# Shaping a minibinder against an OGFr domain protein

The target is an opioid growth factor receptor (OGFr) conserved domain-containing protein from Pseudomonadota. The surface that the binder covers combines helices bearing nonpolar and charged side chains with several neighboring loops.

Target sequence: MNRLLAFYSGSHPDDRGRLLADIVRQDDPWLEVTHDYIQWLFPLRETSRVVPSAPVIDREVVAAFRGDDLLQSHLRASFLRMLAFFGLSRRNGAIVKGSNWAERKHNWFTQGTHNNLRITRILKSLSTLGLRQDAEDFLACLEELRDSERDCGIDEIAYRYWRFALQVDGHAEEPVKGPRL

Starting binder, 65 residues: MTLEEATEKVFPKDSPDYDELKKKLEEIKNAGLSKAEIRRELLKLQYEFEIKDKEQYEEFVEVIK

Backbone model:
């Protein structure tokens, strides 16, 4: 019985008693101030330094997500919720600014926030679990925002981590180190 | 506040991550770097160690200087 598969099926809670749907329907203030759900929504092969008890991806999890449309649809729903939290949305095959962009950009589109780390995790997790195209679309949006937004406060180091997140081969069995800086 | 106290806010003292972060902070402190260079090095550590809190980052800036 794999804890991530049980959670992502929607029938089993995380370590805090929250079902997948309970987290996905939370409002933006809750998603901002809560720091122990993101490891369950977007799991990685590597252990979280700050929530080390959170489950990690193994070969069984990768195979299940890549072979199961329901699990992929739940992961995509989690991704779309986080896009909305960032003030973004998917439209006509691309990820673009949503109607809430002007408000939401102030939360994360700046230097050194935890949301920059969340973005790295999202990109890695999507790529590993079989939604690489969604991750590529997100990175393309992030790159376009850097070029088009005059008040982008995000450091180049963050963008190097985001790009590196998509250089990870989904076949790797061990955690992948960060980019060379 | 001391470098040890700032580090302990991120990781417990008995964690391997505490030792690793403390060592890297000491290396930055002793490297004779400019203020701008210190901030860049600390930002790299923020990503490497998943330091989520901007207030904790600024505390590191203060204890290194």
């Amino acid at each position: 019985m794999n804890r991530l598969l049980a959670f992502y099926s929607g029938s089993h809670p995380d370590d805090r008693g929250r079902l997948l749907a309970d987290i996905v329907r939370q409002d933006d203030p809750w998603l901002e101030v809560t720091h122990d759900y993101i490891q369950w929504l977007f799991p990685l092969r590597e252990t979280s330094r700050v929530v080390p008890s959170a489950p990690v991806i193994d070969r069984e999890v990768v195979a299940a997500f890549r072979g199961d449309d329901l699990l992929q649809s739940h992961l995509r729903a989690s991704f779309l919720r986080m896009l909305a939290f960032f003030g973004l949305s998917r439209r006509n095959g691309a990820i673009v600014k949503g109607s809430n962009w002007a408000e939401r950009k102030h939360n994360w589109f700046t230097q050194g926030t935890h949301n920059n780390l969340r973005i790295t995790r999202i990109l890695k997790s999507l790529s590993t679990l079989g939604l690489r195209q969604d991750a590529e679309d997100f990175l393309a949006c992030l790159e376009e925002l850097r070029d088009s937004e005059r008040d982008c406060g995000i450091d180049e180091i963050a963008y190097r981590y985001w790009r590196f997140a998509l250089q990870v081969d989904g076949h790797a069995e061990e955690p992948v180190k960060g980019p060379r800086l | 506040m001391t470098l040890e106290e700032a580090t302990e806010k991120v990781f417990p003292k008995d964690s391997p991550d505490y030792d690793e972060l403390k060592k890297k902070l000491e290396e930055i402190k002793n490297a004779g770097l400019s203020k701008a260079e210190i901030r860049r090095e600390l930002l790299k550590l923020q990503y490497e160690f998943e330091i989520k809190d901007k207030e904790q980052y600024e505390e590191f800036v203060e204890v290194i200087k």

All structures and outcomes here are computed predictions, and no binding has been measured.

At the start, the binder's third helix lies against target L117, I157 and Y161, while binder F11, D17, E20 and F49 gather around target R49. Every substitution is in the binder, and each mutant is compared with the parent sequence, the best design so far.

## The third helix and its surroundings

Problem: What follows from Y to E at position 47, F to P at 49 and I to N at 51?

Solution: A predicted loss, with no reliable placement of the binder. In the parent, Y47 rests on target L117, I157 and Y161. Glutamate probably suits that nonpolar patch poorly, and proline may distort the helix.

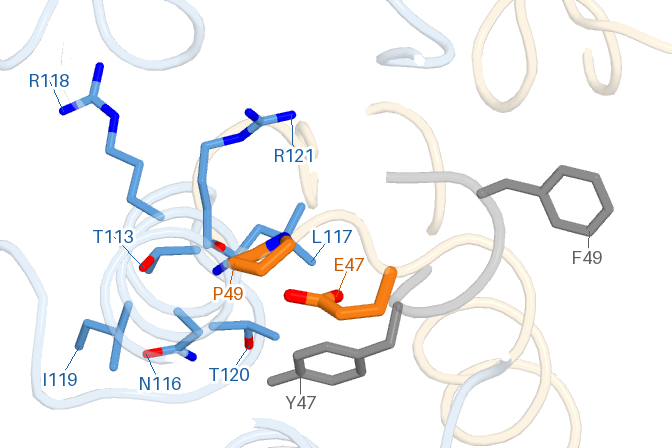
Y to E at 47 and F to P at 49 are laid onto the parent's pose, with old side chains gray, new ones orange, and target residues, including N116 and L117, blue. Each close-up shows one of several predicted models, with close polar atoms joined by dashes; the text goes by what most predictions agree on, which may be fewer bonds.

Problem: How does a mutant fare with K to Y at position 22, L to Y at 43 and K to Y at 52?

Solution: It makes a predicted gain and becomes the parent sequence. Binder Y43 keeps leucine's contacts with target D155 and I157, adding G112 and a hydrogen bond to N116. Loop residue 52 trades target V50 and H114 for I38, L117 and R118, with hydrogen bonds to H35 and R121. Tyrosine's ring and hydroxyl plausibly suit these mixed surfaces. Binder position 22 makes no lasting contact either way.

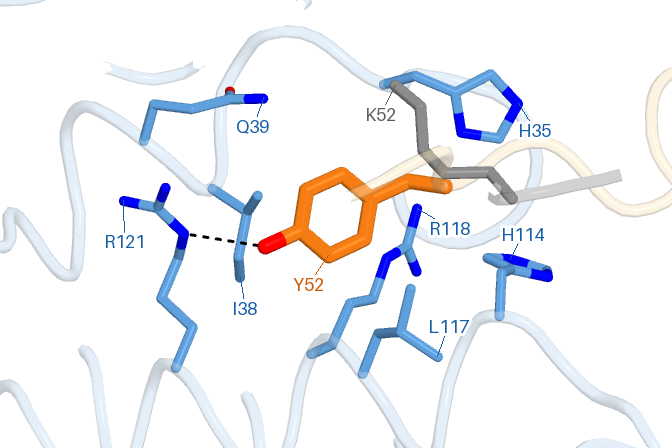
K to Y at 52 appears with target H35, I38, L117, R118 and R121.

Problem: What about R to E at position 40, Y to F at 47 and F to E at 49?

Solution: The predicted loss is large, and the pose is uncertain. Binder R40 forms a salt bridge with target D155, which glutamate could repel. Phenylalanine also lacks the hydroxyl of binder Y47, a residue that hydrogen-bonds to the backbone of target N116.

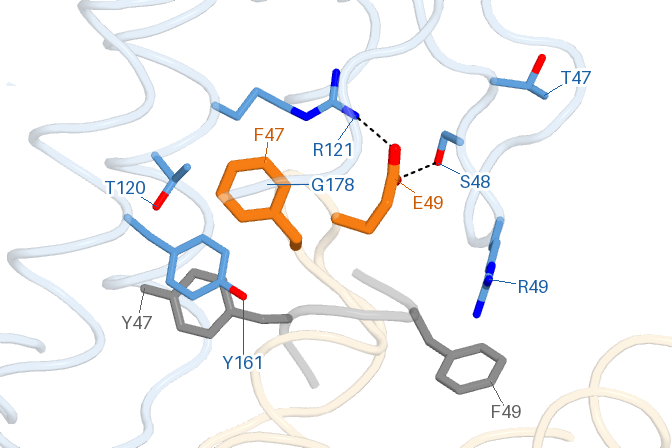
Y to F at 47 and F to E at 49 appear with target R49, T120 and Y161.

Problem: What comes of E to D at position 20, Q to N at 46 and F to L at 49?

Solution: A loss is predicted, without a dependable pose. Binder E20 and F49 engage target R49 in the parent, and Q46 touches target L117. Smaller replacements may reach these partners less well.

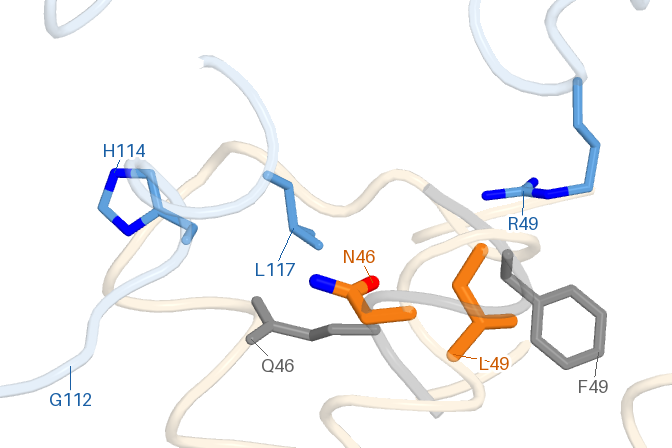
Q to N at 46 and F to L at 49 are drawn with target R49 and L117.

Problem: What does Q to A at position 46 do alone?

Solution: It brings a large predicted gain and is carried forward. Alanine only grazes target L117, where glutamine packed. Binder Y43 now reaches target L117 and Y161, although both it and Y47 lose their hydrogen bonds to target N116. A very small side chain may let the helix settle better.

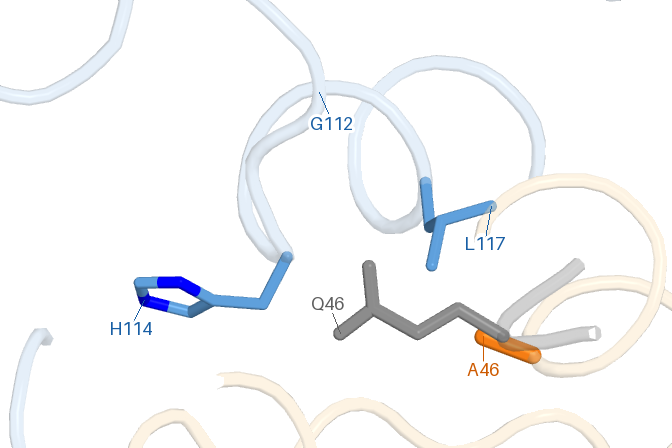
Q to A at 46 is shown beside target G112, H114 and L117.

Problem: Suppose the substitutions are Y to F at position 18, R to F at 40 and Y to F at 52?

Solution: A large predicted loss results. Binder F40 touches target I157 and L181 but forfeits the D155 salt bridge. Binder F52 retains only target L117, losing the hydrogen bond to R121. Either could matter, while position 18 stays off the interface.

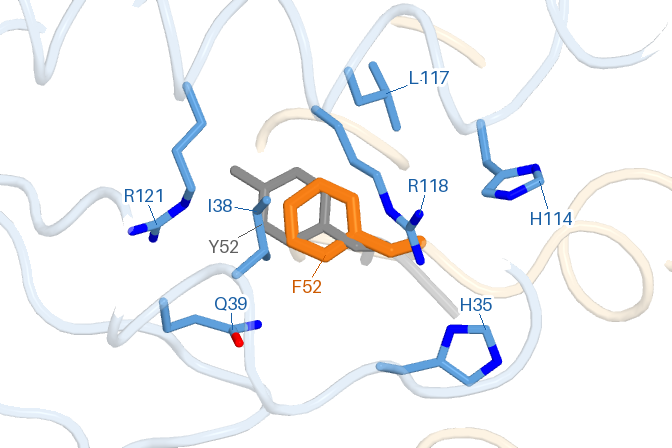
Y to F at 52 appears among target I38, L117, R118 and R121.

Problem: How do A to E at position 46, E to D at 48 and K to F at 54 fare?

Solution: They give a large predicted loss and no trustworthy pose. Glutamate puts bulk and charge beside target L117, possibly undoing alanine's benefit. Binder K54, which lies against target H114, is replaced too.

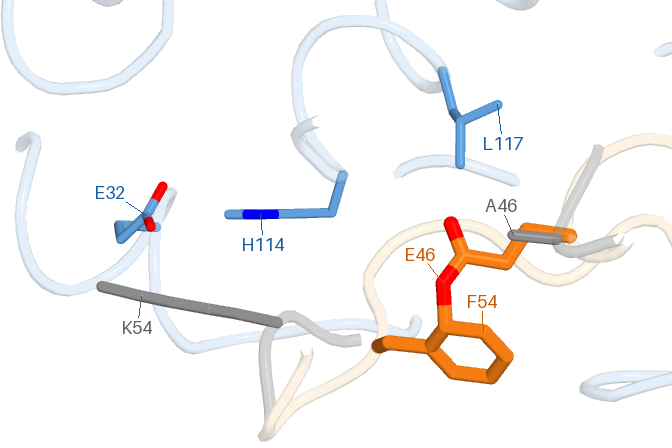
K to F at 54 and A to E at 46 are overlaid on the parent's pose near target E32, H114 and L117.

Problem: What happens with Y to L at position 43 and Y to F at 47?

Solution: The mutant shows a large predicted loss. Binder L43 touches target G112 and D155 but misses L117, I157 and Y161. Binder F47 still meets target L117 and Y161, without tyrosine's hydrogen bond to K124. Both ring coverage and polar bonding may count.

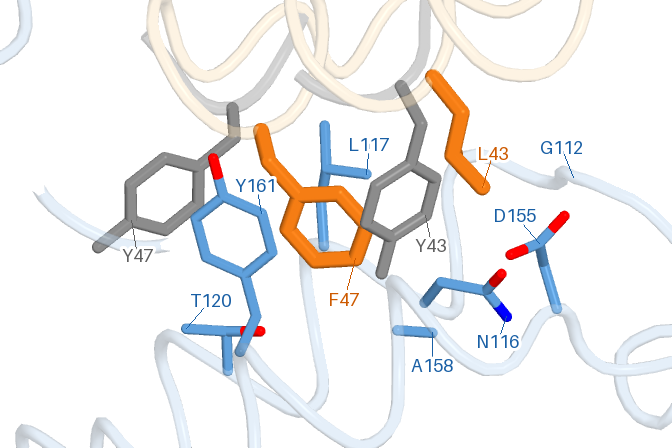
Y to F at 47 and Y to L at 43 appear with target G112, L117, D155 and Y161.

## The loop leading into the fourth helix

Problem: What is the effect of F to I at position 49 and E to R at 50?

Solution: A large predicted loss, with the binder's placement unresolved. In the parent, E50 sits near the like-charged target E46 but pairs with target R121. Arginine would remove that salt bridge, and isoleucine may fit target R49 less well than a flat ring.

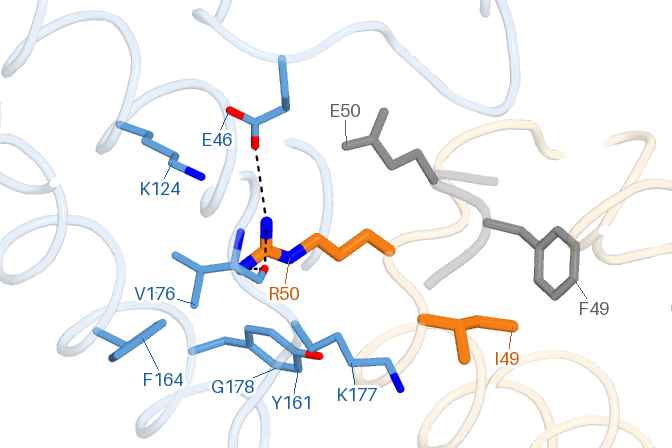
E to R at 50 and F to I at 49 are drawn with target E46, K124 and Y161.

Problem: And Y to N at position 52, D to A at 53 and Y to F at 57?

Solution: The prediction is a large loss. Binder N52 merely brushes target I38, L117 and R118, probably being too short to fill tyrosine's place. Binder F57 loosens from target G112, while A53 keeps contact with target H35.

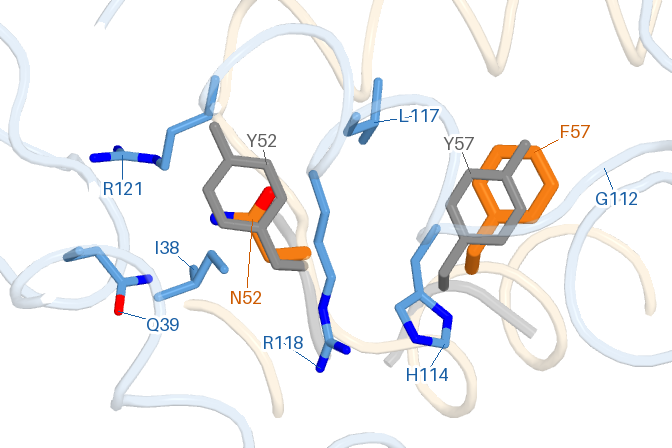
Y to N at 52 and Y to F at 57 appear with target I38, G112 and R118.

Problem: What follows from Y to F at position 52 and Y to I at 57?

Solution: A large loss is predicted, and the binder shifts. Its F52 touches target G112 instead of the site around I38 and R121, and I57 loses tyrosine's contact with G112. The hydroxyl at 52 may help hold the loop, though this pair does not isolate it.

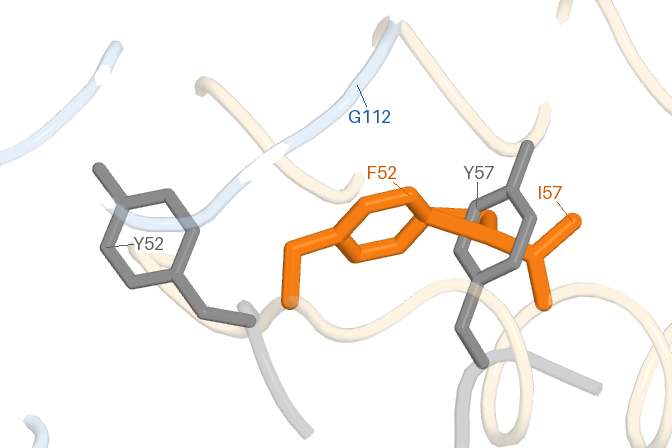
Y to F at 52 and Y to I at 57 appear near target G112, with the parent laid onto the new pose.

## The outer helix faces, aromatic center and charged rim

Problem: How does E to K at position 27 with K to D at 35 fare?

Solution: The pair yields a predicted gain and joins the parent sequence. Neither helical position steadily touches the target, before or after. Binder Y52 swaps its hydrogen bond to target R121 for a backbone one to R118, and binder Y57 gains target H114. The contacts do not clearly explain the result.

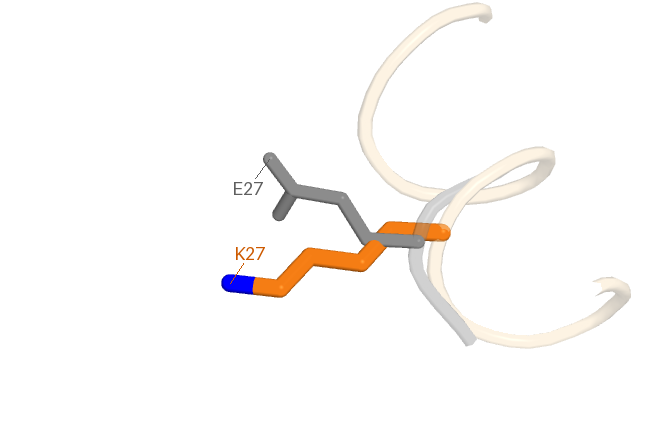
E to K at 27 is shown with no target residue near enough to draw.

Problem: What about Y to D at position 43, Y to F at 47 and Y to F at 52?

Solution: This mutant takes a large predicted loss and cannot be placed reliably. Each parent tyrosine touches target L117. Aspartate probably fits badly against target I157 and Y161, and the missing hydroxyls may add to the cost.

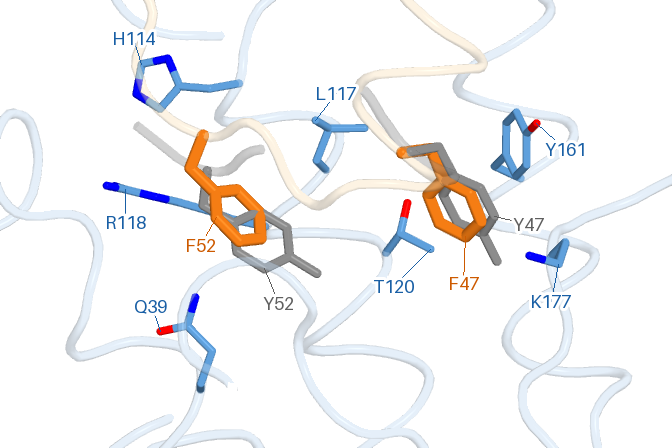
Y to F at 52 and at 47 appear with target L117, R118 and Y161.

Problem: What comes of E to L at position 20, Y to W at 52 and D to H at 53?

Solution: A large predicted loss. Binder L20 cannot keep the salt bridge to target R49, and H53 loses aspartate's hydrogen bond to target H35. Binder W52 keeps target L117 and gains a backbone hydrogen bond to H114 but leaves I38, R118 and R121, perhaps because of its bulk.

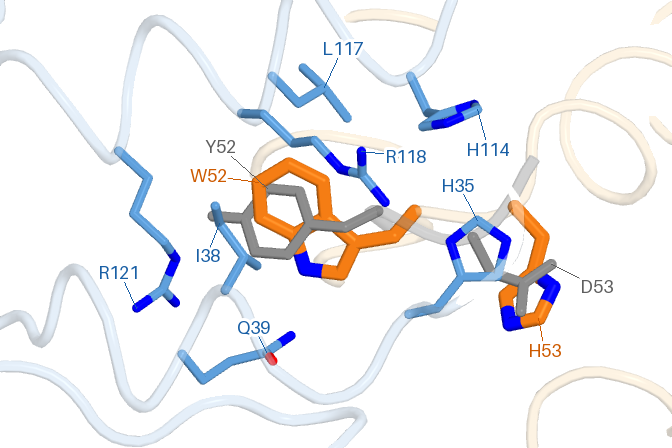
Y to W at 52 and D to H at 53 are drawn with target H35, H114 and L117.

Problem: What do E to A at position 20 and E to D at 48 change?

Solution: They produce a predicted loss. Both parent glutamates form salt bridges with target R49, and neither bridge survives. Alanine has no charge, and aspartate apparently lacks the reach.

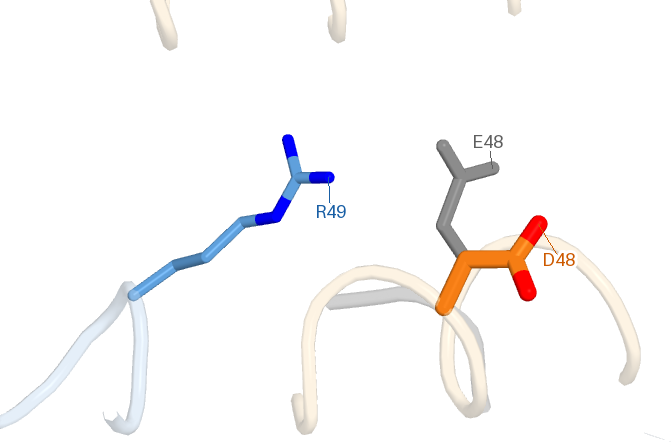
E to D at 48 is shown beside target R49.

Problem: What happens with F to I at position 11, E to M at 50 and D to V at 53?

Solution: The outcome is a large predicted loss with no convincing pose. In the parent, these loop residues meet target R49 and V50, R121, and H35, respectively. Nonpolar side chains at 50 and 53 cannot reproduce the salt bridge and hydrogen bond, which likely contributes.

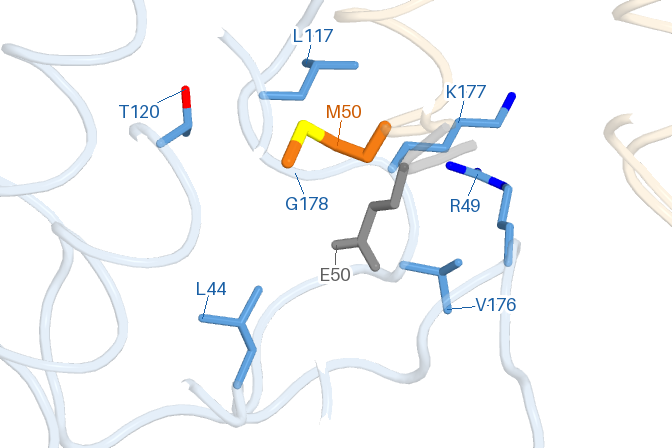
E to M at 50 appears with target L44, R49, L117 and T120.

## The interface as a whole

The best design, a large predicted gain over the start, carries the new residues Y22, K27, D35, Y43, A46 and Y52.

Its sequence: MTLEEATEKVFPKDSPDYDELYKKLEKIKNAGLSDAEIRRELYKLAYEFEIYDKEQYEEFVEVIK

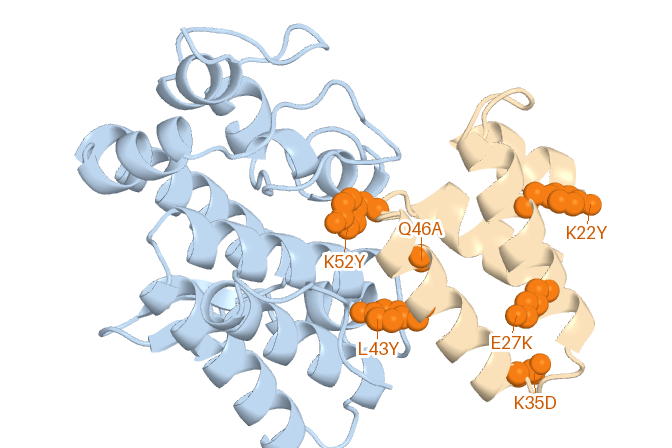
The whole complex shows the target in pale blue and the binder in pale orange, with side chains that differ from the start as orange spheres.

The predictions favor binder tyrosines at 43 and 47 over target L117 and Y161, a small alanine between them at 46, and a tyrosine at 52 against target I38, R118 and R121. Binder Y57 covers the target loop from G112 to H114.

Around this center, they favor complementary charges: binder R40 with target D155, binder E50 with target R121, and binder D17, E20 and E48 with target R49, which binder F11 and F49 also flank.

They argue against replacing the interface tyrosines, even with other aromatics, replacing F49, putting glutamate at 46, or shortening, neutralizing or reversing the charged partners. Only alanine at 46 is tested alone, so the other preferences are inferred from combined substitutions.